Student: The target is urease subunit gamma: MQLTPHEQERLLIHVAADVAEKRRARGLKLNHPEAVALITSHILEGARDGRTVAELMASGRTLLTRDDVMEGIPEMIHDVQVEATFPDGTKLVTVHDPIV

The starting minibinder is: DNYRERTLVIQVPAKILGTPDYDIDEDETFTITATFKDGDIYIKVENDDGEIYRYILDKNGNVTLLSADDPEKADMYLYIALLGFVYWLLKNQ

Predicted starting complex, target first:
Amino acid sequence: MQLTPHEQERLLIHVAADVAEKRRARGLKLNHPEAVALITSHILEGARDGRTVAELMASGRTLLTRDDVMEGIPEMIHDVQVEATFPDGTKLVTVHDPIV
Amino acid sequence: DNYRERTLVIQVPAKILGTPDYDIDEDETFTITATFKDGDIYIKVENDDGEIYRYILDKNGNVTLLSADDPEKADMYLYIALLGFVYWLLKNQ
């Protein structure tokens, strides 16, 4: 799944990810949009911080375990693709099978 | 660059928000309006009963409740709005 974030759409994703993280911290299992919001937000923030595409592709697979999400969610999310702004330009980051 | 005001109106079936911690009737459909203006996002949620909840999400990421027909449900309807828009973005890629 590919996202081409607009500036305002990035804000929505960031806030949705904050909500999802607070719910995960309370022990609630996440649904599909919550899981995607967390992974996408991680990629966008990491790109702004100057991490590399390779680092983000690897770290994106470390955010969520199967126990963090509702049944069936890992199998629904094959790829998360994010067009992200790095200090040196806009690049596409793809995280394959992010929930292991 | 000053983008013109942009408004999105989406309808989100409750069942796509499957979560056990809110008592969301899976037969409901929510009408969610986001108005993007000057970096801020004005959010309105309307349920099937005509109840309305309004929020502002400012450019710093802070959410302020502007009005709620039932204030005890404001956290639930904010959740519905935010995750409904993420779902809509995924479907429109």

All structures and binding effects discussed here are computed, not measured. What do the binder replacements Leu57Ile and Leu83Met do?

Tutor: Together they are predicted to boost binding greatly. On the binder's helix, Met83 keeps leucine's contacts with target Pro33 and Glu34 and also reaches Ala16 and Val19. Ile57, on a strand, holds target Leu11 and Val15 but loses Leu12. Methionine's reach may explain the gain, though this variant cannot separate the replacements. Both carry forward.

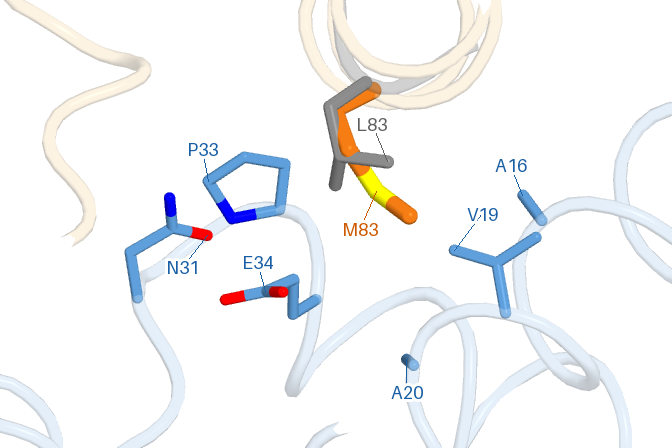
Leu83Met, with the old side chain gray, the new one orange, and target residues including Ala16, Val19, Pro33 and Glu34 blue. Here and below, any dashes link polar atoms that lie close in one sampled model; the text follows the consensus of the predictions, so the two can differ.

Student: What about adding Tyr3Gln and Asp21Glu?

Tutor: Predicted binding is essentially unchanged, so neither stays. In a binder loop, Glu21 preserves aspartate's salt bridges to target Arg23 and Arg26. Gln3 only grazes target Gln2, while tyrosine had no steady partner.

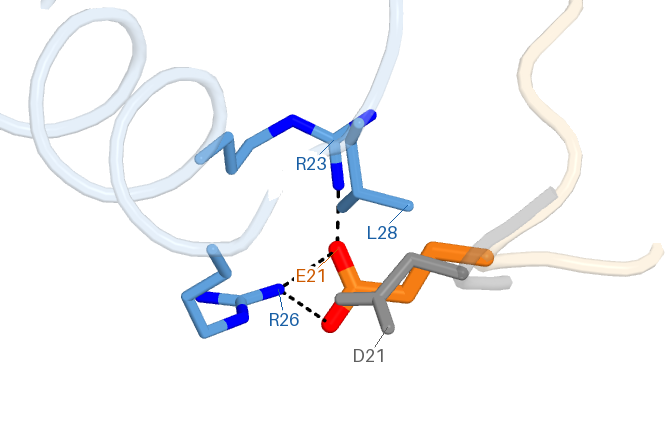
Asp21Glu beside target Arg23, Arg26 and Leu28.

Student: And Arg4Tyr with Ile57His?

Tutor: This variant is predicted to impair binding severely, and it cannot be placed reliably on the target. Binder Arg4 had no lasting contact, but Ile57 lay against target Leu11 and Val15. Polar histidine plausibly suits that hydrophobic patch poorly.

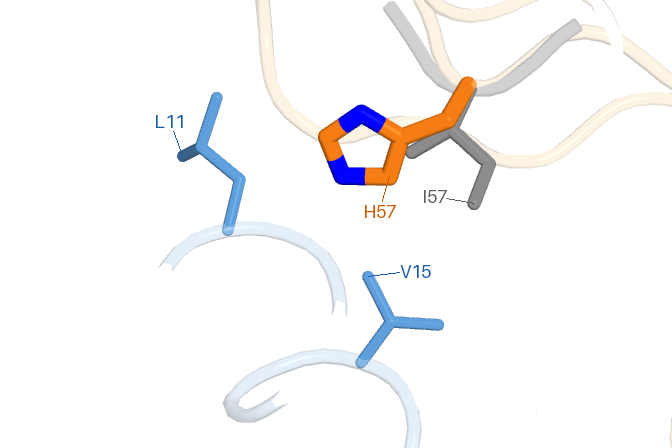
Ile57His with target Leu11 and Val15.

Student: How does Leu90Tyr fare?

Tutor: It is predicted to improve binding and joins the best design so far. Leucine at this helix position touched target Met1 and Val36. Tyrosine keeps Val36, meets His32 and Ile77, and hydrogen-bonds to the target backbone at Met76 and His78. A ring with a polar tip seems to serve both packing and hydrogen bonding here.

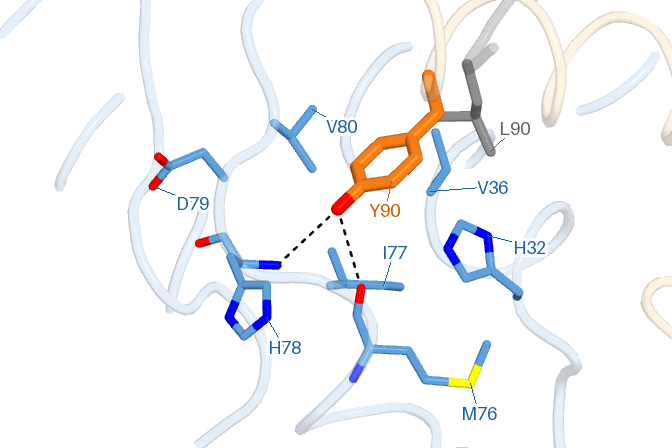
Leu90Tyr among target His32, Val36, Met76, Ile77 and His78.

Student: What happens with Phe36Leu, Asp58Trp, Gly61Ile and Leu82Met?

Tutor: They are predicted to diminish binding sharply, leaving no trustworthy bound structure. Beforehand, binder Phe36 touched target Gln8, Leu82 rested on target Val15 and Ala16, and strand residues Asp58 and Gly61 skirted target Leu11. Added bulk might crowd this target helix, but no single replacement can be blamed.

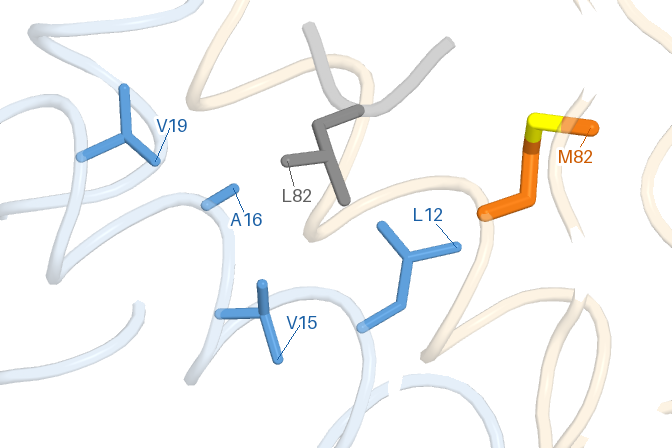
Leu82Met, laid onto the earlier design's pose, near target Leu12, Val15, Ala16 and Val19.

Student: And Phe36Tyr with Gln93Phe?

Tutor: The pair is predicted to impair binding. Either ring at strand position 36 contacts target Gln8. At the binder's tail, Gln93 hydrogen-bonded to the backbone of target Asp79 and Gln81, whereas Phe93 moves to Gln2 and Thr4, forming a backbone hydrogen bond with Gln2. That exchange may be the cost.

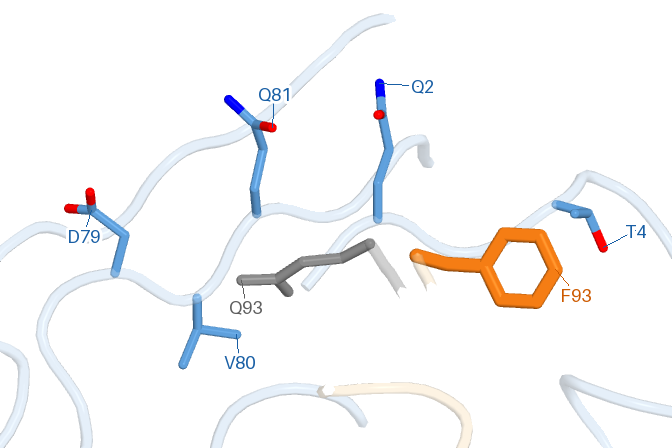
Gln93Phe with target Gln2, Thr4, Asp79 and Gln81.

Student: What does Gly39Asn do alone?

Tutor: It is predicted to leave binding about the same and is not kept. This loop glycine only brushed target Leu11, while asparagine hydrogen-bonds to the backbone of target Met1 and Leu3. New hydrogen bonds need not pay, perhaps because they replace bonds to water.

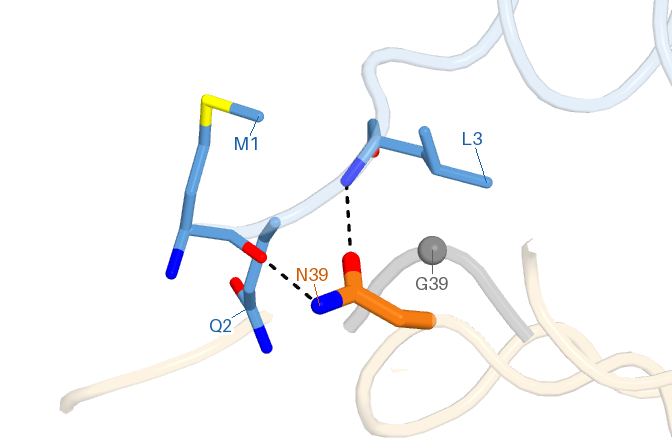
Gly39Asn beside target Met1, Gln2 and Leu3.

Student: How about Asp21Glu, Tyr22Trp, Ile41Arg and Val63Glu?

Tutor: These are predicted to diminish binding. Binder Glu21 keeps the salt bridges, and positions 22 and 63 remain peripheral. Strand residue Ile41 sat against target Leu11 and Leu12. Arginine retains those and hydrogen-bonds to Gln8's backbone, but its charge may be unwelcome beside leucines. Binder Ile57 also loses target Leu11.

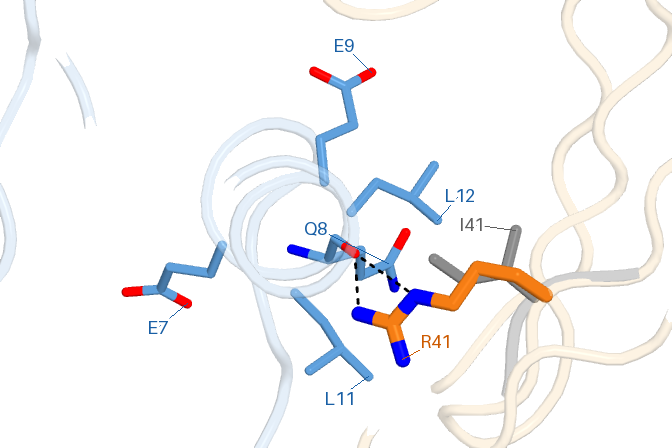
Ile41Arg near target Gln8, Leu11 and Leu12.

Student: And Asp21Glu, Ile41Tyr, Gly61Leu and Tyr90His?

Tutor: That combination is predicted to impair binding. Binder Glu21 keeps its partners, Tyr41 hydrogen-bonds to the backbone of target Gln8 and Glu9, and Leu61 meets target Leu11 and Val15. However, the shorter His90 loses tyrosine's hydrogen bonds to target Met76 and His78, which may outweigh those additions.

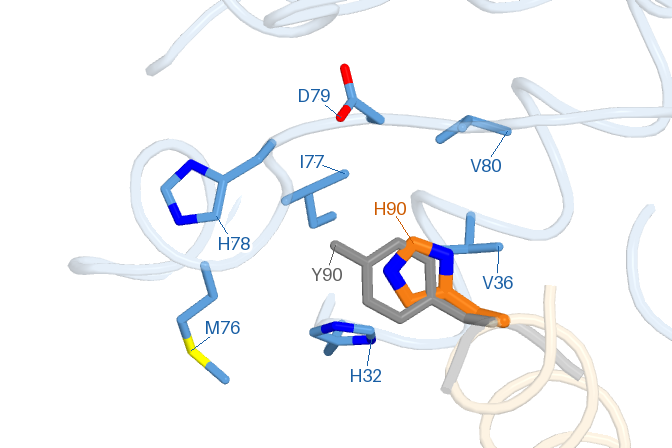
Tyr90His with target His32, Val36, Met76 and His78.

Student: What if Asp21Glu comes with Tyr22Ser?

Tutor: Diminished binding is predicted. Binder position 21 loses its salt bridges to target Arg23 and Arg26, and Ser22 lacks tyrosine's faint contact with Arg23. Since Glu21 keeps those bridges in other variants, Tyr22 may help hold the loop in place.

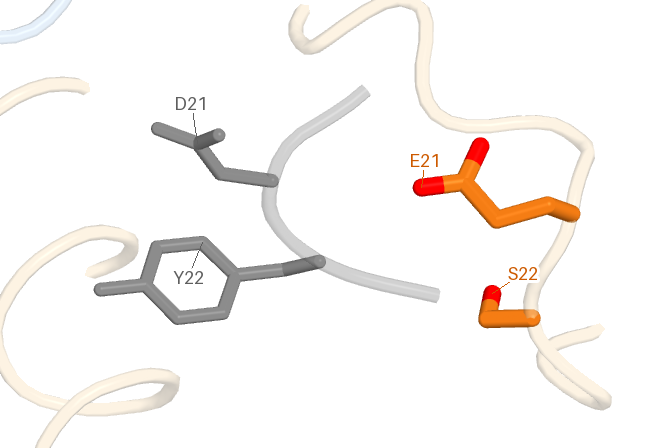
Asp21Glu and Tyr22Ser, with the old binder laid onto the new pose and no target residue close enough to draw.

Student: What about Asp58Asn and Tyr79Glu?

Tutor: They are predicted to impair binding. Binder position 58 stays marginal. On the helix, Tyr79 lay against target Val19, Arg23 and Glu34, hydrogen-bonding to Asn31 and Glu34. Glutamate gains a salt bridge to Arg23 but gives up those hydrogen bonds, and Glu34 may repel it.

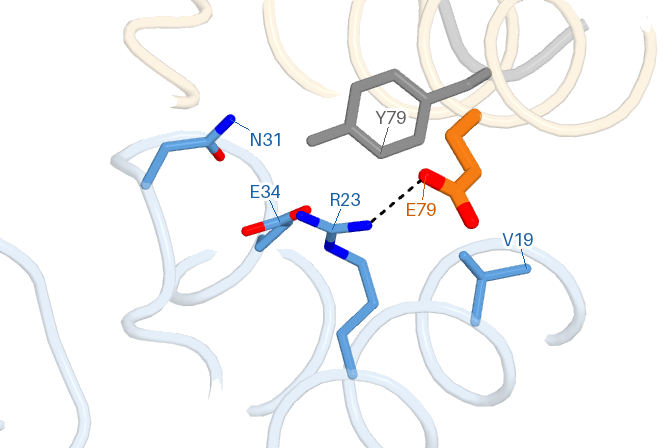
Tyr79Glu among target Val19, Arg23, Asn31 and Glu34.

Student: How do Val12Phe, Gly18Lys, Met76Asp and Met83Phe fare?

Tutor: As a group, they are predicted to diminish binding. Binder positions 12 and 76 have no steady target contact before or after. Lys18 loses glycine's backbone hydrogen bond to target Asn31. Phe83 adds target Ala20 to methionine's contacts, while binder Tyr79 loses target Val19. Crowding is possible, but the contacts do not settle the cause.

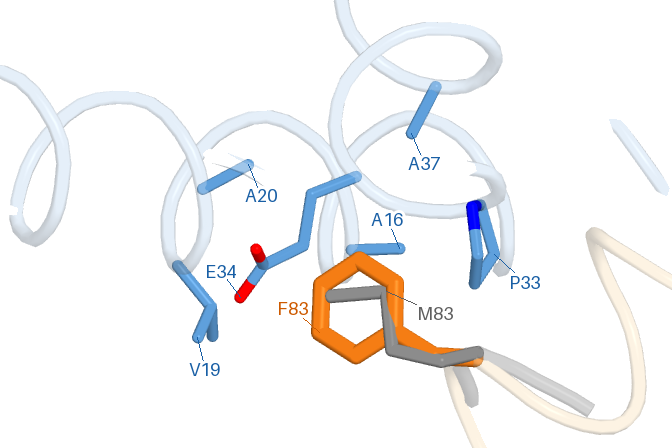
Met83Phe with target Ala16, Val19, Ala20, Pro33 and Glu34.

Student: And Asp21Glu with Gly39Asn?

Tutor: Predicted binding holds level, so the best design so far stands. Binder Glu21 preserves the arginine salt bridges, and Asn39 adds a hydrogen bond to target Met1's backbone without evident benefit.

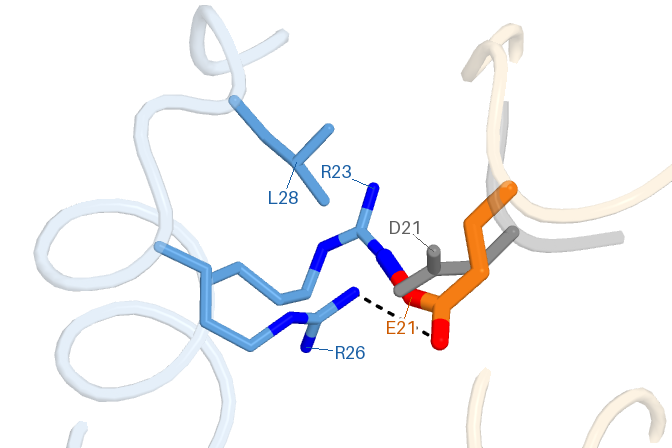
Asp21Glu near target Arg23, Arg26 and Leu28.

Student: What comes of Gly18Lys, Gly39Asn, Ile57Leu and Tyr79His?

Tutor: This variant is predicted to boost binding, and all four replacements carry forward. Binder Leu57 spans target Leu11, Leu12 and Val15, where isoleucine most recently touched only Leu11. His79 hydrogen-bonds to target Arg23 and Glu34, in place of tyrosine's Asn31 and Glu34. Asn39 bonds to the backbone of target Met1 and Leu3, and Lys18 keeps the backbone bond to target Asn31. Binder Asp21 loses its bridge to target Arg26. Leu57 or His79 could underlie the gain, but neither is isolated.

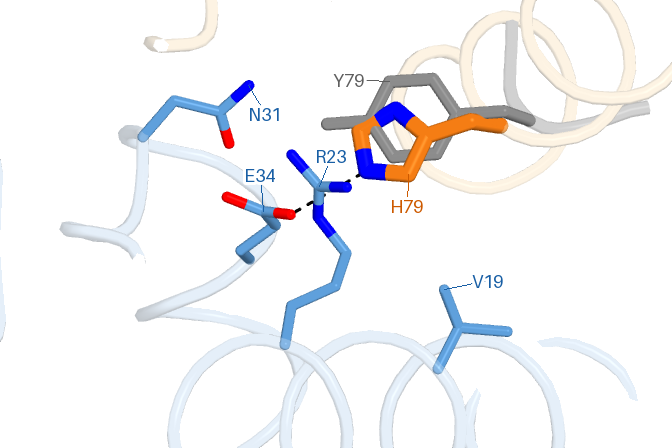
Tyr79His among target Val19, Arg23, Asn31 and Glu34.

Student: What does Met83Leu do from there?

Tutor: It is predicted to impair binding, so methionine stays. Leucine retains target Pro33 and Glu34 but falls short of Ala16 and Val19. This lone replacement supports the idea that methionine's longer, flexible chain helps by bridging the two target helices.

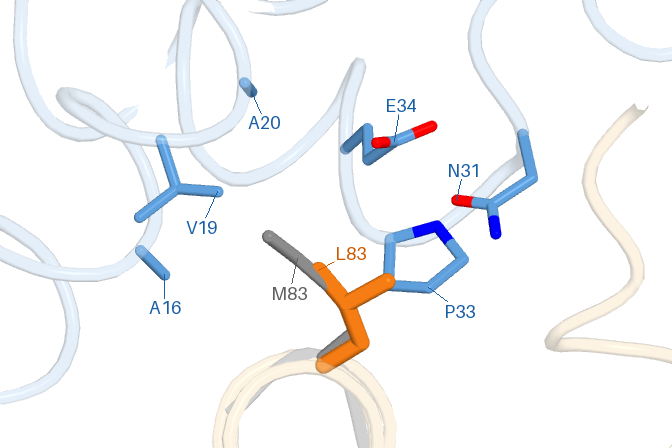
Met83Leu with target Ala16, Val19, Pro33 and Glu34.

Student: And Ile43Val?

Tutor: No appreciable change in binding is predicted, and isoleucine remains. This strand residue only skimmed target Leu12, so the smaller valine apparently sacrifices little by losing touch.

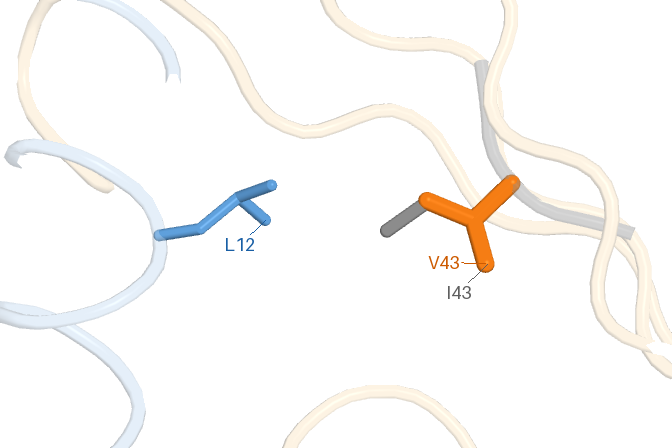
Ile43Val near target Leu12.

Student: What about Leu89Asn with Gln93Asn?

Tutor: Binding is predicted to stay much the same, and neither is kept. Helix residue Leu89 contacted target Glu9 and Ile13, whereas asparagine merely brushes Ile13. Position 93 grazes target Gln81 either way. Binder Phe85 picks up Ile13, possibly compensating.

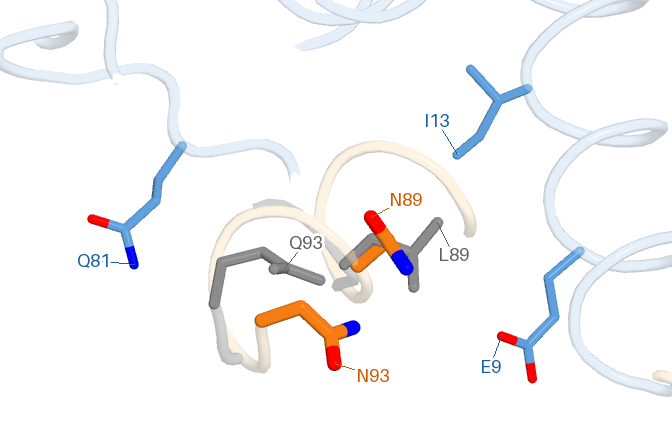
Leu89Asn and Gln93Asn with target Glu9, Ile13 and Gln81.

Student: Which design is best overall?

Tutor: The one carrying Gly18Lys, Gly39Asn, Tyr79His, Leu83Met and Leu90Tyr, with position 57 back at leucine. It is predicted to bind far better than the start, with a confidently modelled interface. Its sequence is: DNYRERTLVIQVPAKILKTPDYDIDEDETFTITATFKDNDIYIKVENDDGEIYRYILDKNGNVTLLSADDPEKADMYLHIALMGFVYWLYKNQ

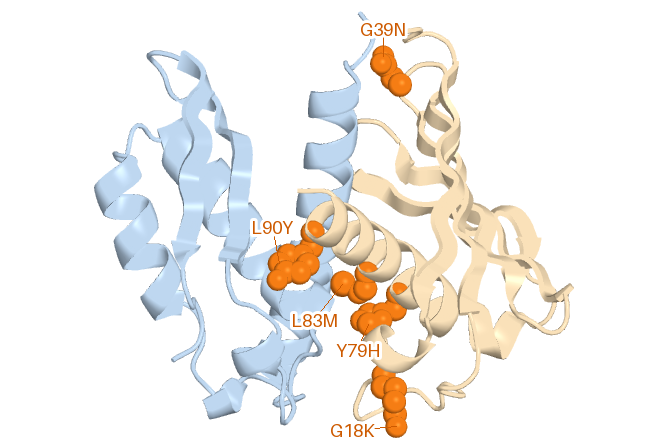
The whole final complex, with the target pale blue, the binder pale orange, and side chains that differ from the start as orange spheres.

Student: So what does this target want from a binder?

Tutor: The predictions most clearly favor two residues on the binder's helix. Methionine at 83 reaches from target Ala16 and Val19 to Pro33 and Glu34, and tyrosine at 90 lies against target His32 and Val36 while hydrogen-bonding to the backbone.

With less certainty, they favor hydrophobic side chains at binder positions 36, 41, 57 and 82, along target Leu11, Leu12 and Val15. They also favor a hydrogen-bonding ring at 79 facing target Glu34, and either acidic residue at 21 facing target Arg23. Binder positions 39, 43 and 89 appear more forgiving.

Variants with histidine at 57 or 90, arginine at 41, glutamate at 79, serine at 22 or extra bulk at 61 are all predicted to bind less well. Those choices are best avoided, although each comes with other replacements that may share the blame.